How does a binder grip a surface made largely of loops and short stretches of strand and helix, where charged and greasy side chains lie side by side? Any polar group it covers loses water and needs a new partner, while nonpolar groups must be matched in shape. This is the problem posed by a site on a bacterial 2-oxoacid dehydrogenase acyltransferase catalytic domain-containing protein, approached here with a nanobody.

The target sequence is: MAESMQQAPHFYVTHEYAVGALVDRRKEINTLLAEEDKLSVNDFVVRAVALSLLEFPNLNASLDLKNSTIIYHGEINVGIAVAVENGLLTVVTRNTDQKSIHQISAELKSMVKRAREGKVRPEDIEGSTFTISNLGMYDVDQFTAIINPPEAAILAVGSAVQVPVVINGEIRIGTQMKATISVDHRISDGAEGARYLQALAKYIEEPLRLLF

The starting nanobody is: QVQLQESGGGLVQAGGSLRLSCAASGRTDGINYMGWYRQAPGKEREFVATILSSGRTNYADSVKGRFTISRDNAKNTVYLQMNSLKPEDTAVYYCAALKPGPRGGGPLGKGEMYWGQGTQVTVSS

The structures are computed rather than measured, and every effect on binding reflects how a predictive model judges the interface. Residues are numbered sequentially along each chain, with no antibody numbering scheme.

At the start, the nanobody's first two binding loops, CDR1 and CDR2, meet the target around Glu85 and from Arg116 to Val120. The long third loop, CDR3, lies along target residues Val84 to Leu89 and reaches Asn148. Each step is compared with the reference, meaning the best design so far.

Step 1 puts isoleucine in place of Pro107 in CDR3, and the predicted effect is neutral. Proline only grazes the target's Leu88 and Ile146, whereas isoleucine rests against Ile146. A new hydrophobic contact need not improve an interface, and the starting design remains the reference.

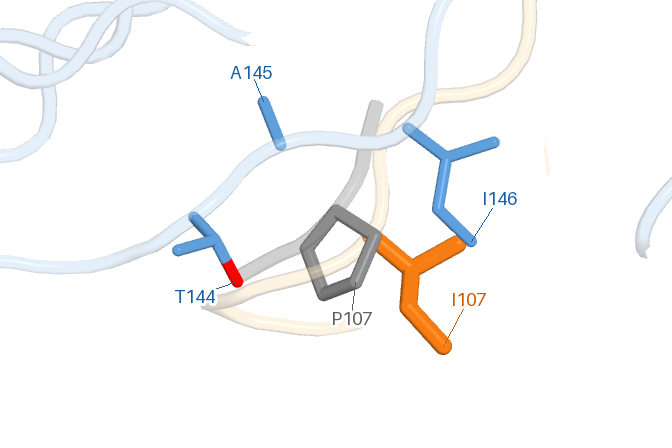
Isoleucine (orange) in place of Pro107 (gray), with target residues Thr144, Ala145 and Ile146 in blue. In every panel, a dashed line is a polar contact in that particular model; only those that persist from model to model count as bonds in the text.

Step 2, glycine in place of Arg103 in CDR3, leaves predicted binding about the same. Arginine hydrogen-bonds to the backbone of target Val84 and lies against Asn86 and Gly87, while glycine hardly reaches the target. The long side chain appears dispensable here, though the reference keeps it.

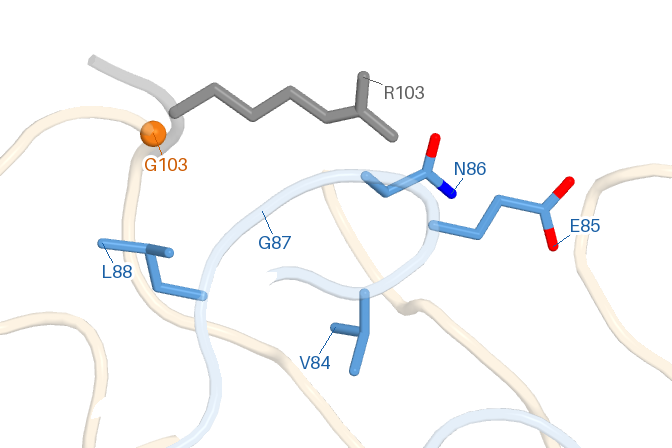
Glycine in place of Arg103, beside target residues Val84 to Leu88.

Step 3 combines serine in place of Pro102 with asparagine in place of Gly106, both in CDR3, and the predicted effect is strongly negative. In the reference, proline leans on target Met1 and glycine skims Ser133 and Phe143. The variant cannot be placed reliably on the target. Proline and glycine both have unusual backbone preferences, so an altered loop shape is plausible, but neither substitution can be singled out.

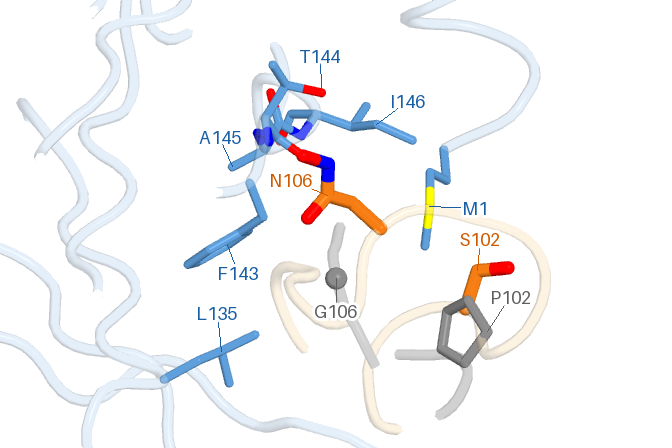
Serine in place of Pro102 and asparagine in place of Gly106, near target Met1, Phe143 and Ile146.

With valine in place of Pro100 in CDR3, step 4 outperforms the reference in silico. Proline contacts target Val84, Asn86 and Gly87; valine touches Gly87 and Leu89. Reaching that leucine with a branched nonpolar side chain may explain the gain, which comes even though the binder's Arg103 loses its hydrogen bond to target Val84. Val100 is carried forward.

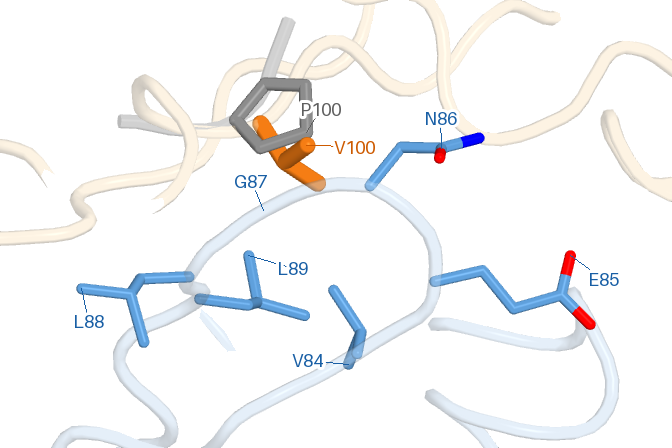
Valine in place of Pro100, alongside target residues Val84 to Leu89.

Step 5 brings isoleucine in place of Asn32 in CDR1 and proline in place of Lys110 in CDR3, a pair predicted to destabilize the complex severely. Asparagine hydrogen-bonds to the backbone of target Glu85, and lysine lies against target Asn148. No trustworthy arrangement emerges for the variant. Isoleucine's side chain cannot hydrogen-bond and proline restricts the backbone, so either could contribute.

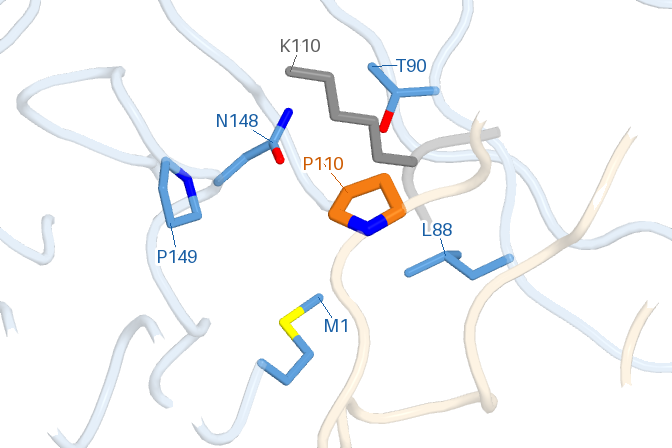
Proline in place of Lys110, with target Thr90, Asn148 and Pro149.

Step 6, with tyrosine in place of Ser54 in CDR2 and leucine in place of Val100, underperforms in silico. Serine's hydrogen bond to target Glu85 gives way to simple packing. Leucine keeps valine's contacts and adds target Val84, while the binder's Tyr33 loses its bond to the backbone of target Val120. CDR3 gains contacts elsewhere, but these apparently fail to repay the losses.

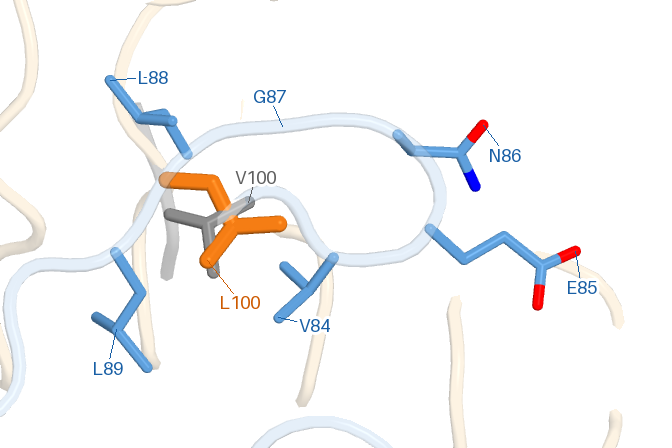
Leucine in place of Val100, with target Val84, Gly87 and Leu89.

In step 7, asparagine in place of Val100 and tyrosine in place of Pro107 have a negative predicted effect. Tyrosine sits against target Ile146, as proline does in the current reference. Asparagine, however, only brushes the target and gives up valine's packing with Gly87 and Leu89. That loss is the likelier cause, although the pair does not isolate it.

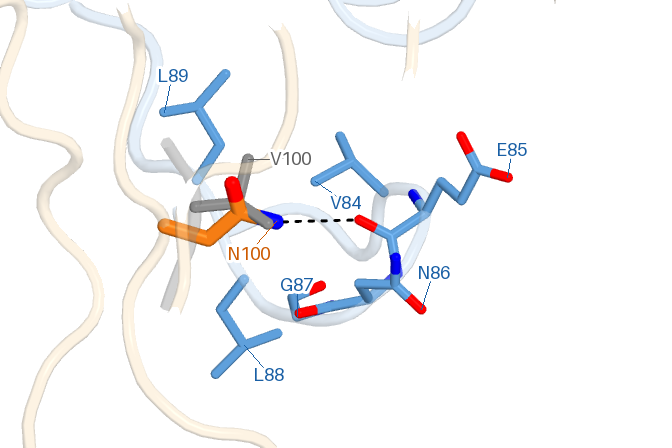
Asparagine in place of Val100, next to target residues Val84 to Leu89.

Step 8 introduces tyrosine in place of Asn32 and, in CDR3, serine in place of Leu108, and is predicted to stabilize the complex. Where asparagine bonds to the backbone of target Glu85, tyrosine spreads across Val84, Glu85 and Asn86 and hydrogen-bonds to the backbone of Ala115 and Arg116. A ring tipped with a hydroxyl can thus bridge two target segments. Serine turns leucine's packing against target Asn148 into a hydrogen bond, which suits an amide. Either may supply the benefit, and both enter the reference.

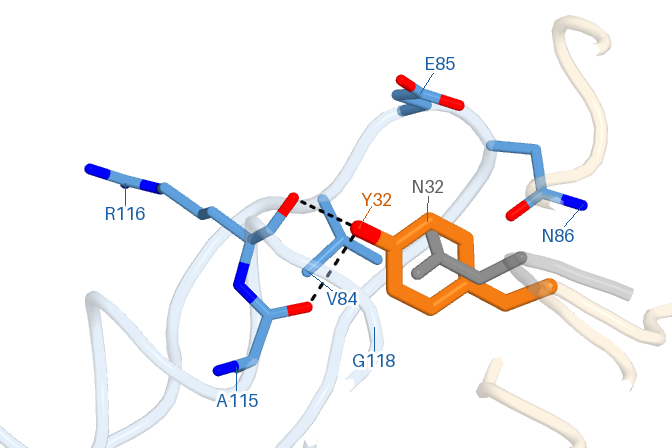
Tyrosine in place of Asn32, among target Val84, Glu85, Asn86, Ala115 and Arg116.

Step 9 has tyrosine in place of Gly101 and aspartate in place of Gly111, both in CDR3, and it underperforms in silico. Position 101 keeps its backbone bond to target Leu88. Aspartate, where glycine makes only glancing contact, meets target Leu89 and bonds to the Thr90 backbone. The binder's Gly109, however, loses its own hydrogen bonds to Thr90, suggesting that the new contact displaces a better arrangement.

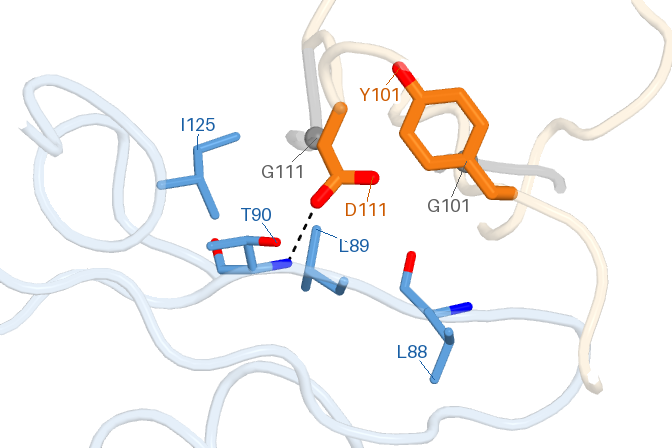
Tyrosine in place of Gly101 and aspartate in place of Gly111, with target Leu88, Leu89, Thr90 and Ile125.

Asparagine in place of Gly30 in CDR1, step 10, makes no appreciable difference to the prediction. Both residues merely skirt target Asn86, so the added amide seems to find no useful partner. The reference retains glycine.

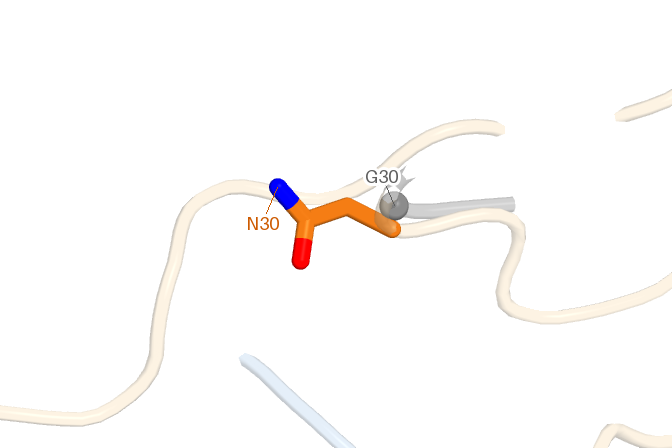
Asparagine in place of Gly30, with no target residue near enough to be drawn.

Step 11 pairs leucine in place of Tyr32 with threonine in place of Ser108, and underperforms in silico by a wide margin. Leucine still touches target Val84 and Glu85 but loses Asn86 and the bonds to Ala115 and Arg116. The binder's Ile31, Val100 and Arg103 also lose contacts with Asn86. Threonine keeps the hydrogen bond to target Asn148 and adds packing there and on Ile154. The visible losses point toward position 32, without clearing threonine.

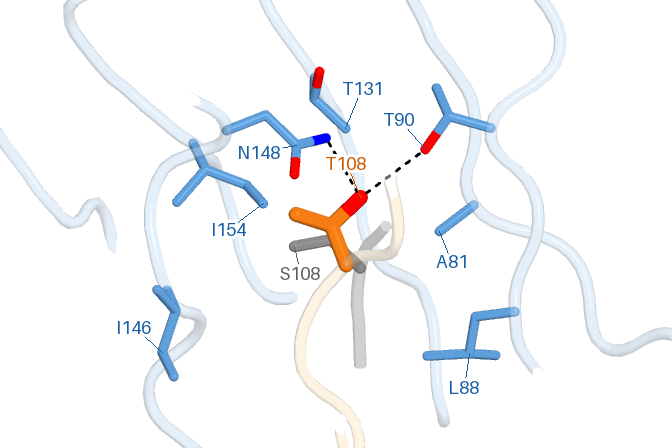
Threonine in place of Ser108, near target Thr90, Ile146, Asn148 and Ile154.

For step 12, threonine in place of Tyr32 and serine in place of Pro107, the predicted effect is neutral. Threonine lacks tyrosine's reach but touches target Glu85 and hydrogen-bonds to its backbone, while the binder's Tyr33 shifts its bond from target Val120 to Ala115. Serine, like proline, makes little contact. Rearranged hydrogen bonds may compensate for the missing ring. Neither substitution is kept.

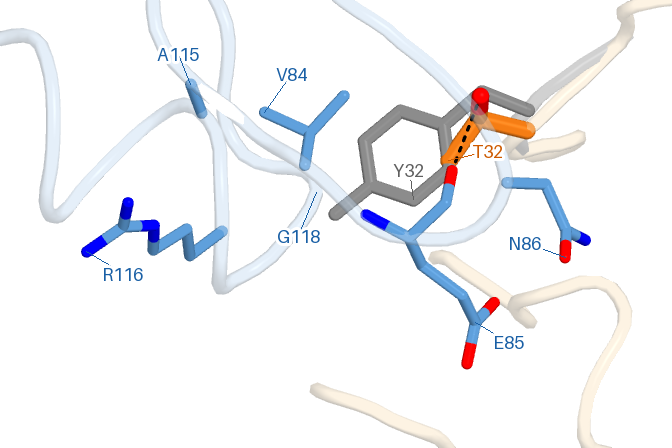
Threonine in place of Tyr32, with target Glu85, Ala115 and Arg116.

Step 13 uses lysine in place of Ser54 and, in CDR3, tyrosine in place of Leu98, and is predicted to destabilize the complex greatly. In the reference, serine bonds to target Glu85 through both backbone and side chain, and leucine nestles against target Leu89 and Val120. The variant's position is too uncertain to read contacts from. Lysine might seem a natural partner for glutamate, but either larger residue may simply not fit.

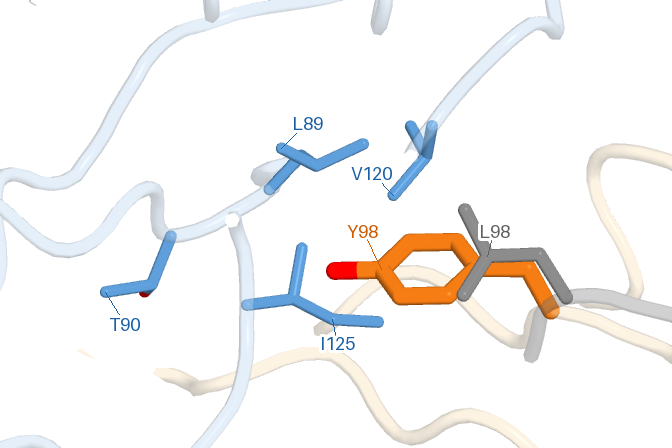
Tyrosine in place of Leu98, with target Leu89, Thr90, Val120 and Ile125.

In step 14, valine in place of Gly30 and lysine in place of Val100 give a negative predicted effect. Position 30 goes from faint contact to none that persists. Lysine bonds to the backbone of target Asn86 but gives up Val84 and Leu89, and the binder's Ile31 and Arg103 lose hydrogen bonds nearby. This is consistent with a preference for compact nonpolar packing at position 100.

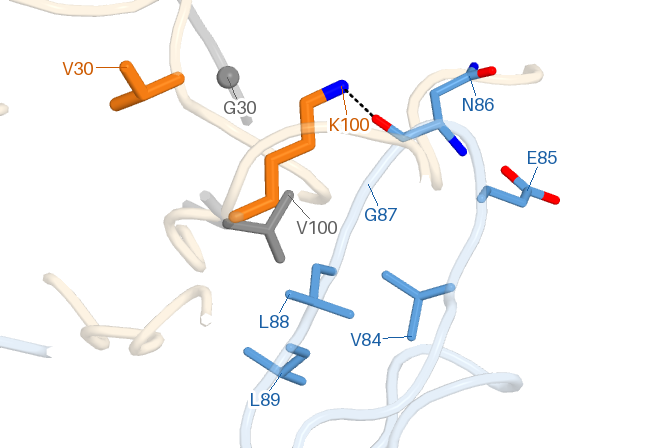
Lysine in place of Val100 and valine in place of Gly30, with target residues Val84 to Leu89.

Step 15, glycine in place of both Pro107 and Ser108, outperforms the reference in silico. Position 107 touches the target only lightly before and after. At 108, serine's bond to target Asn148 is replaced by hydrogen bonds from the binder's backbone to target Thr90, Asn148 and the backbone of Ile146. Small, flexible residues probably let the main chain settle close enough to pair directly with the target. The two glycines are carried forward together.

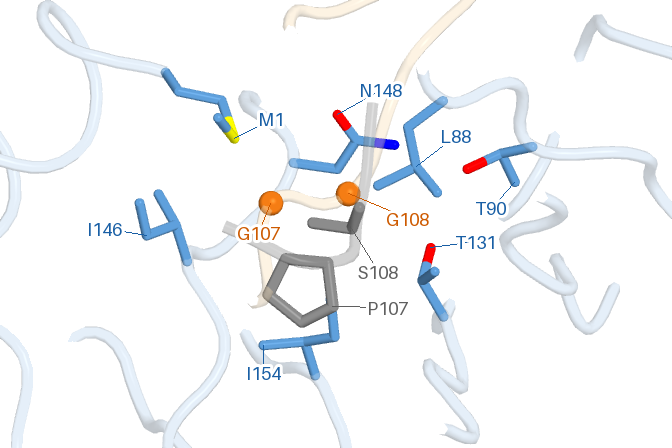
Glycine in place of Pro107 and of Ser108, near target Thr90, Ile146 and Asn148.

Step 16 sets isoleucine in place of Gly108 and valine in place of Gly109, and is predicted to destabilize the complex. The backbone bonds from these positions to target Thr90, Ile146 and Asn148 disappear, and the new residues scarcely meet the surface. Branching next to the backbone plausibly holds the loop away or prevents the turn it needs.

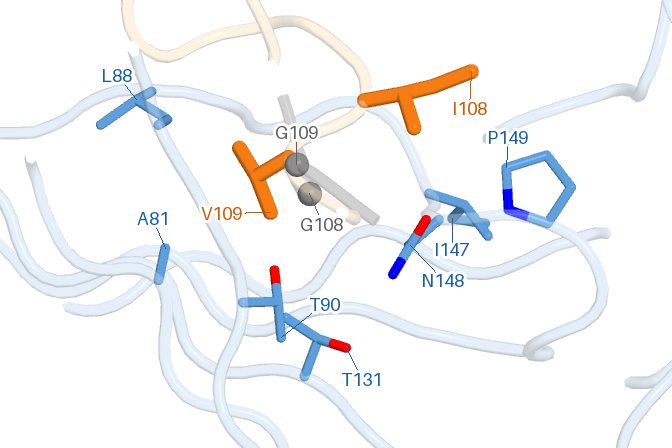
Isoleucine in place of Gly108 and valine in place of Gly109, with target Leu88, Thr90 and Asn148.

Step 17 tests leucine in place of Tyr32 alone, and the predicted effect is negative. Leucine preserves packing with target Val84 and Glu85 but loses Asn86 and the hydrogen bonds to the Ala115 and Arg116 backbone. Since threonine is tolerated in step 12, the ability to hydrogen-bond may matter more here than hydrophobic bulk.

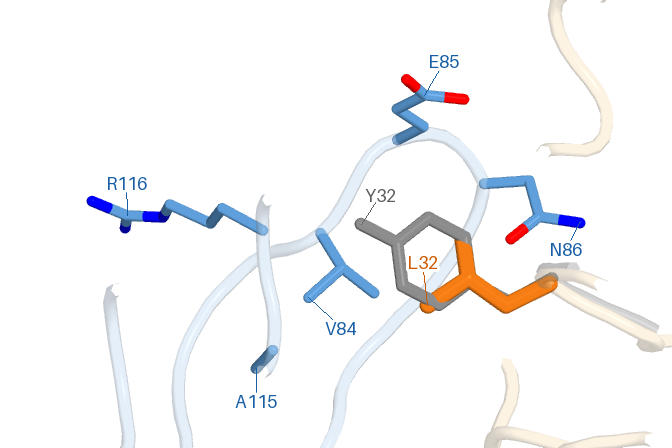
Leucine in place of Tyr32, beside target Val84, Glu85, Asn86, Ala115 and Arg116.

The best design overall is that of step 15, which carries tyrosine in place of Asn32, valine in place of Pro100, and glycine in place of both Pro107 and Leu108. It far outperforms the starting nanobody in silico, and its interface is predicted with confidence.

Its sequence is: QVQLQESGGGLVQAGGSLRLSCAASGRTDGIYYMGWYRQAPGKEREFVATILSSGRTNYADSVKGRFTISRDNAKNTVYLQMNSLKPEDTAVYYCAALKVGPRGGGGGGKGEMYWGQGTQVTVSS

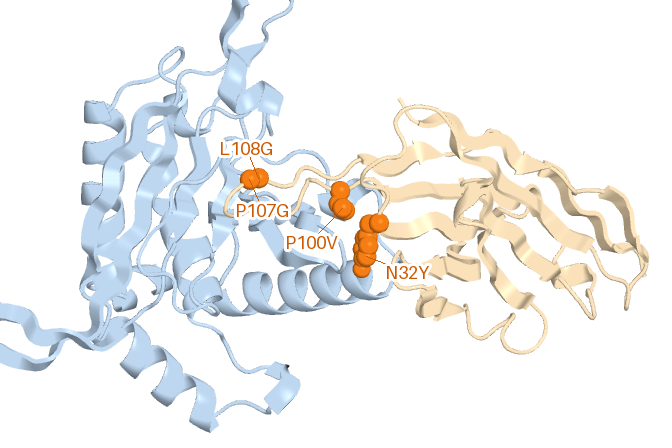
The whole final complex, with the target in pale blue, the binder in pale orange and the side chains that differ from the start as orange spheres.

The predictions favor a binder that hydrogen-bonds to this target's exposed backbone and adds nonpolar packing where it fits. At binder position 32 they favor a hydrogen-bonding side chain, with tyrosine linking the target's Glu85 region to Ala115 and Arg116. At position 100 they favor compact, nonpolar valine against target Gly87 and Leu89. From 106 to 109 they favor glycines, a stretch whose backbone pairs with target Thr90, Ile146 and Asn148.

Other modelled contacts support these, though none is isolated by a single substitution. The binder's Ser53, Ser54 and Arg56 give target Glu85 polar partners, and its Gly101 pairs with the backbone of target Leu88. Binder residues Tyr33, Tyr37, Phe47, Thr50, Asn58, Leu98 and Met113 hold the target's Glu117 to Val120.

The predictions disfavor leucine at binder position 32 and branched side chains at 108 and 109 together. Paired substitutions also counsel caution with polar or charged residues at 100, bulky ones at 54 and 98, and changes likely to reshape CDR3 so that its backbone can no longer pair with the target.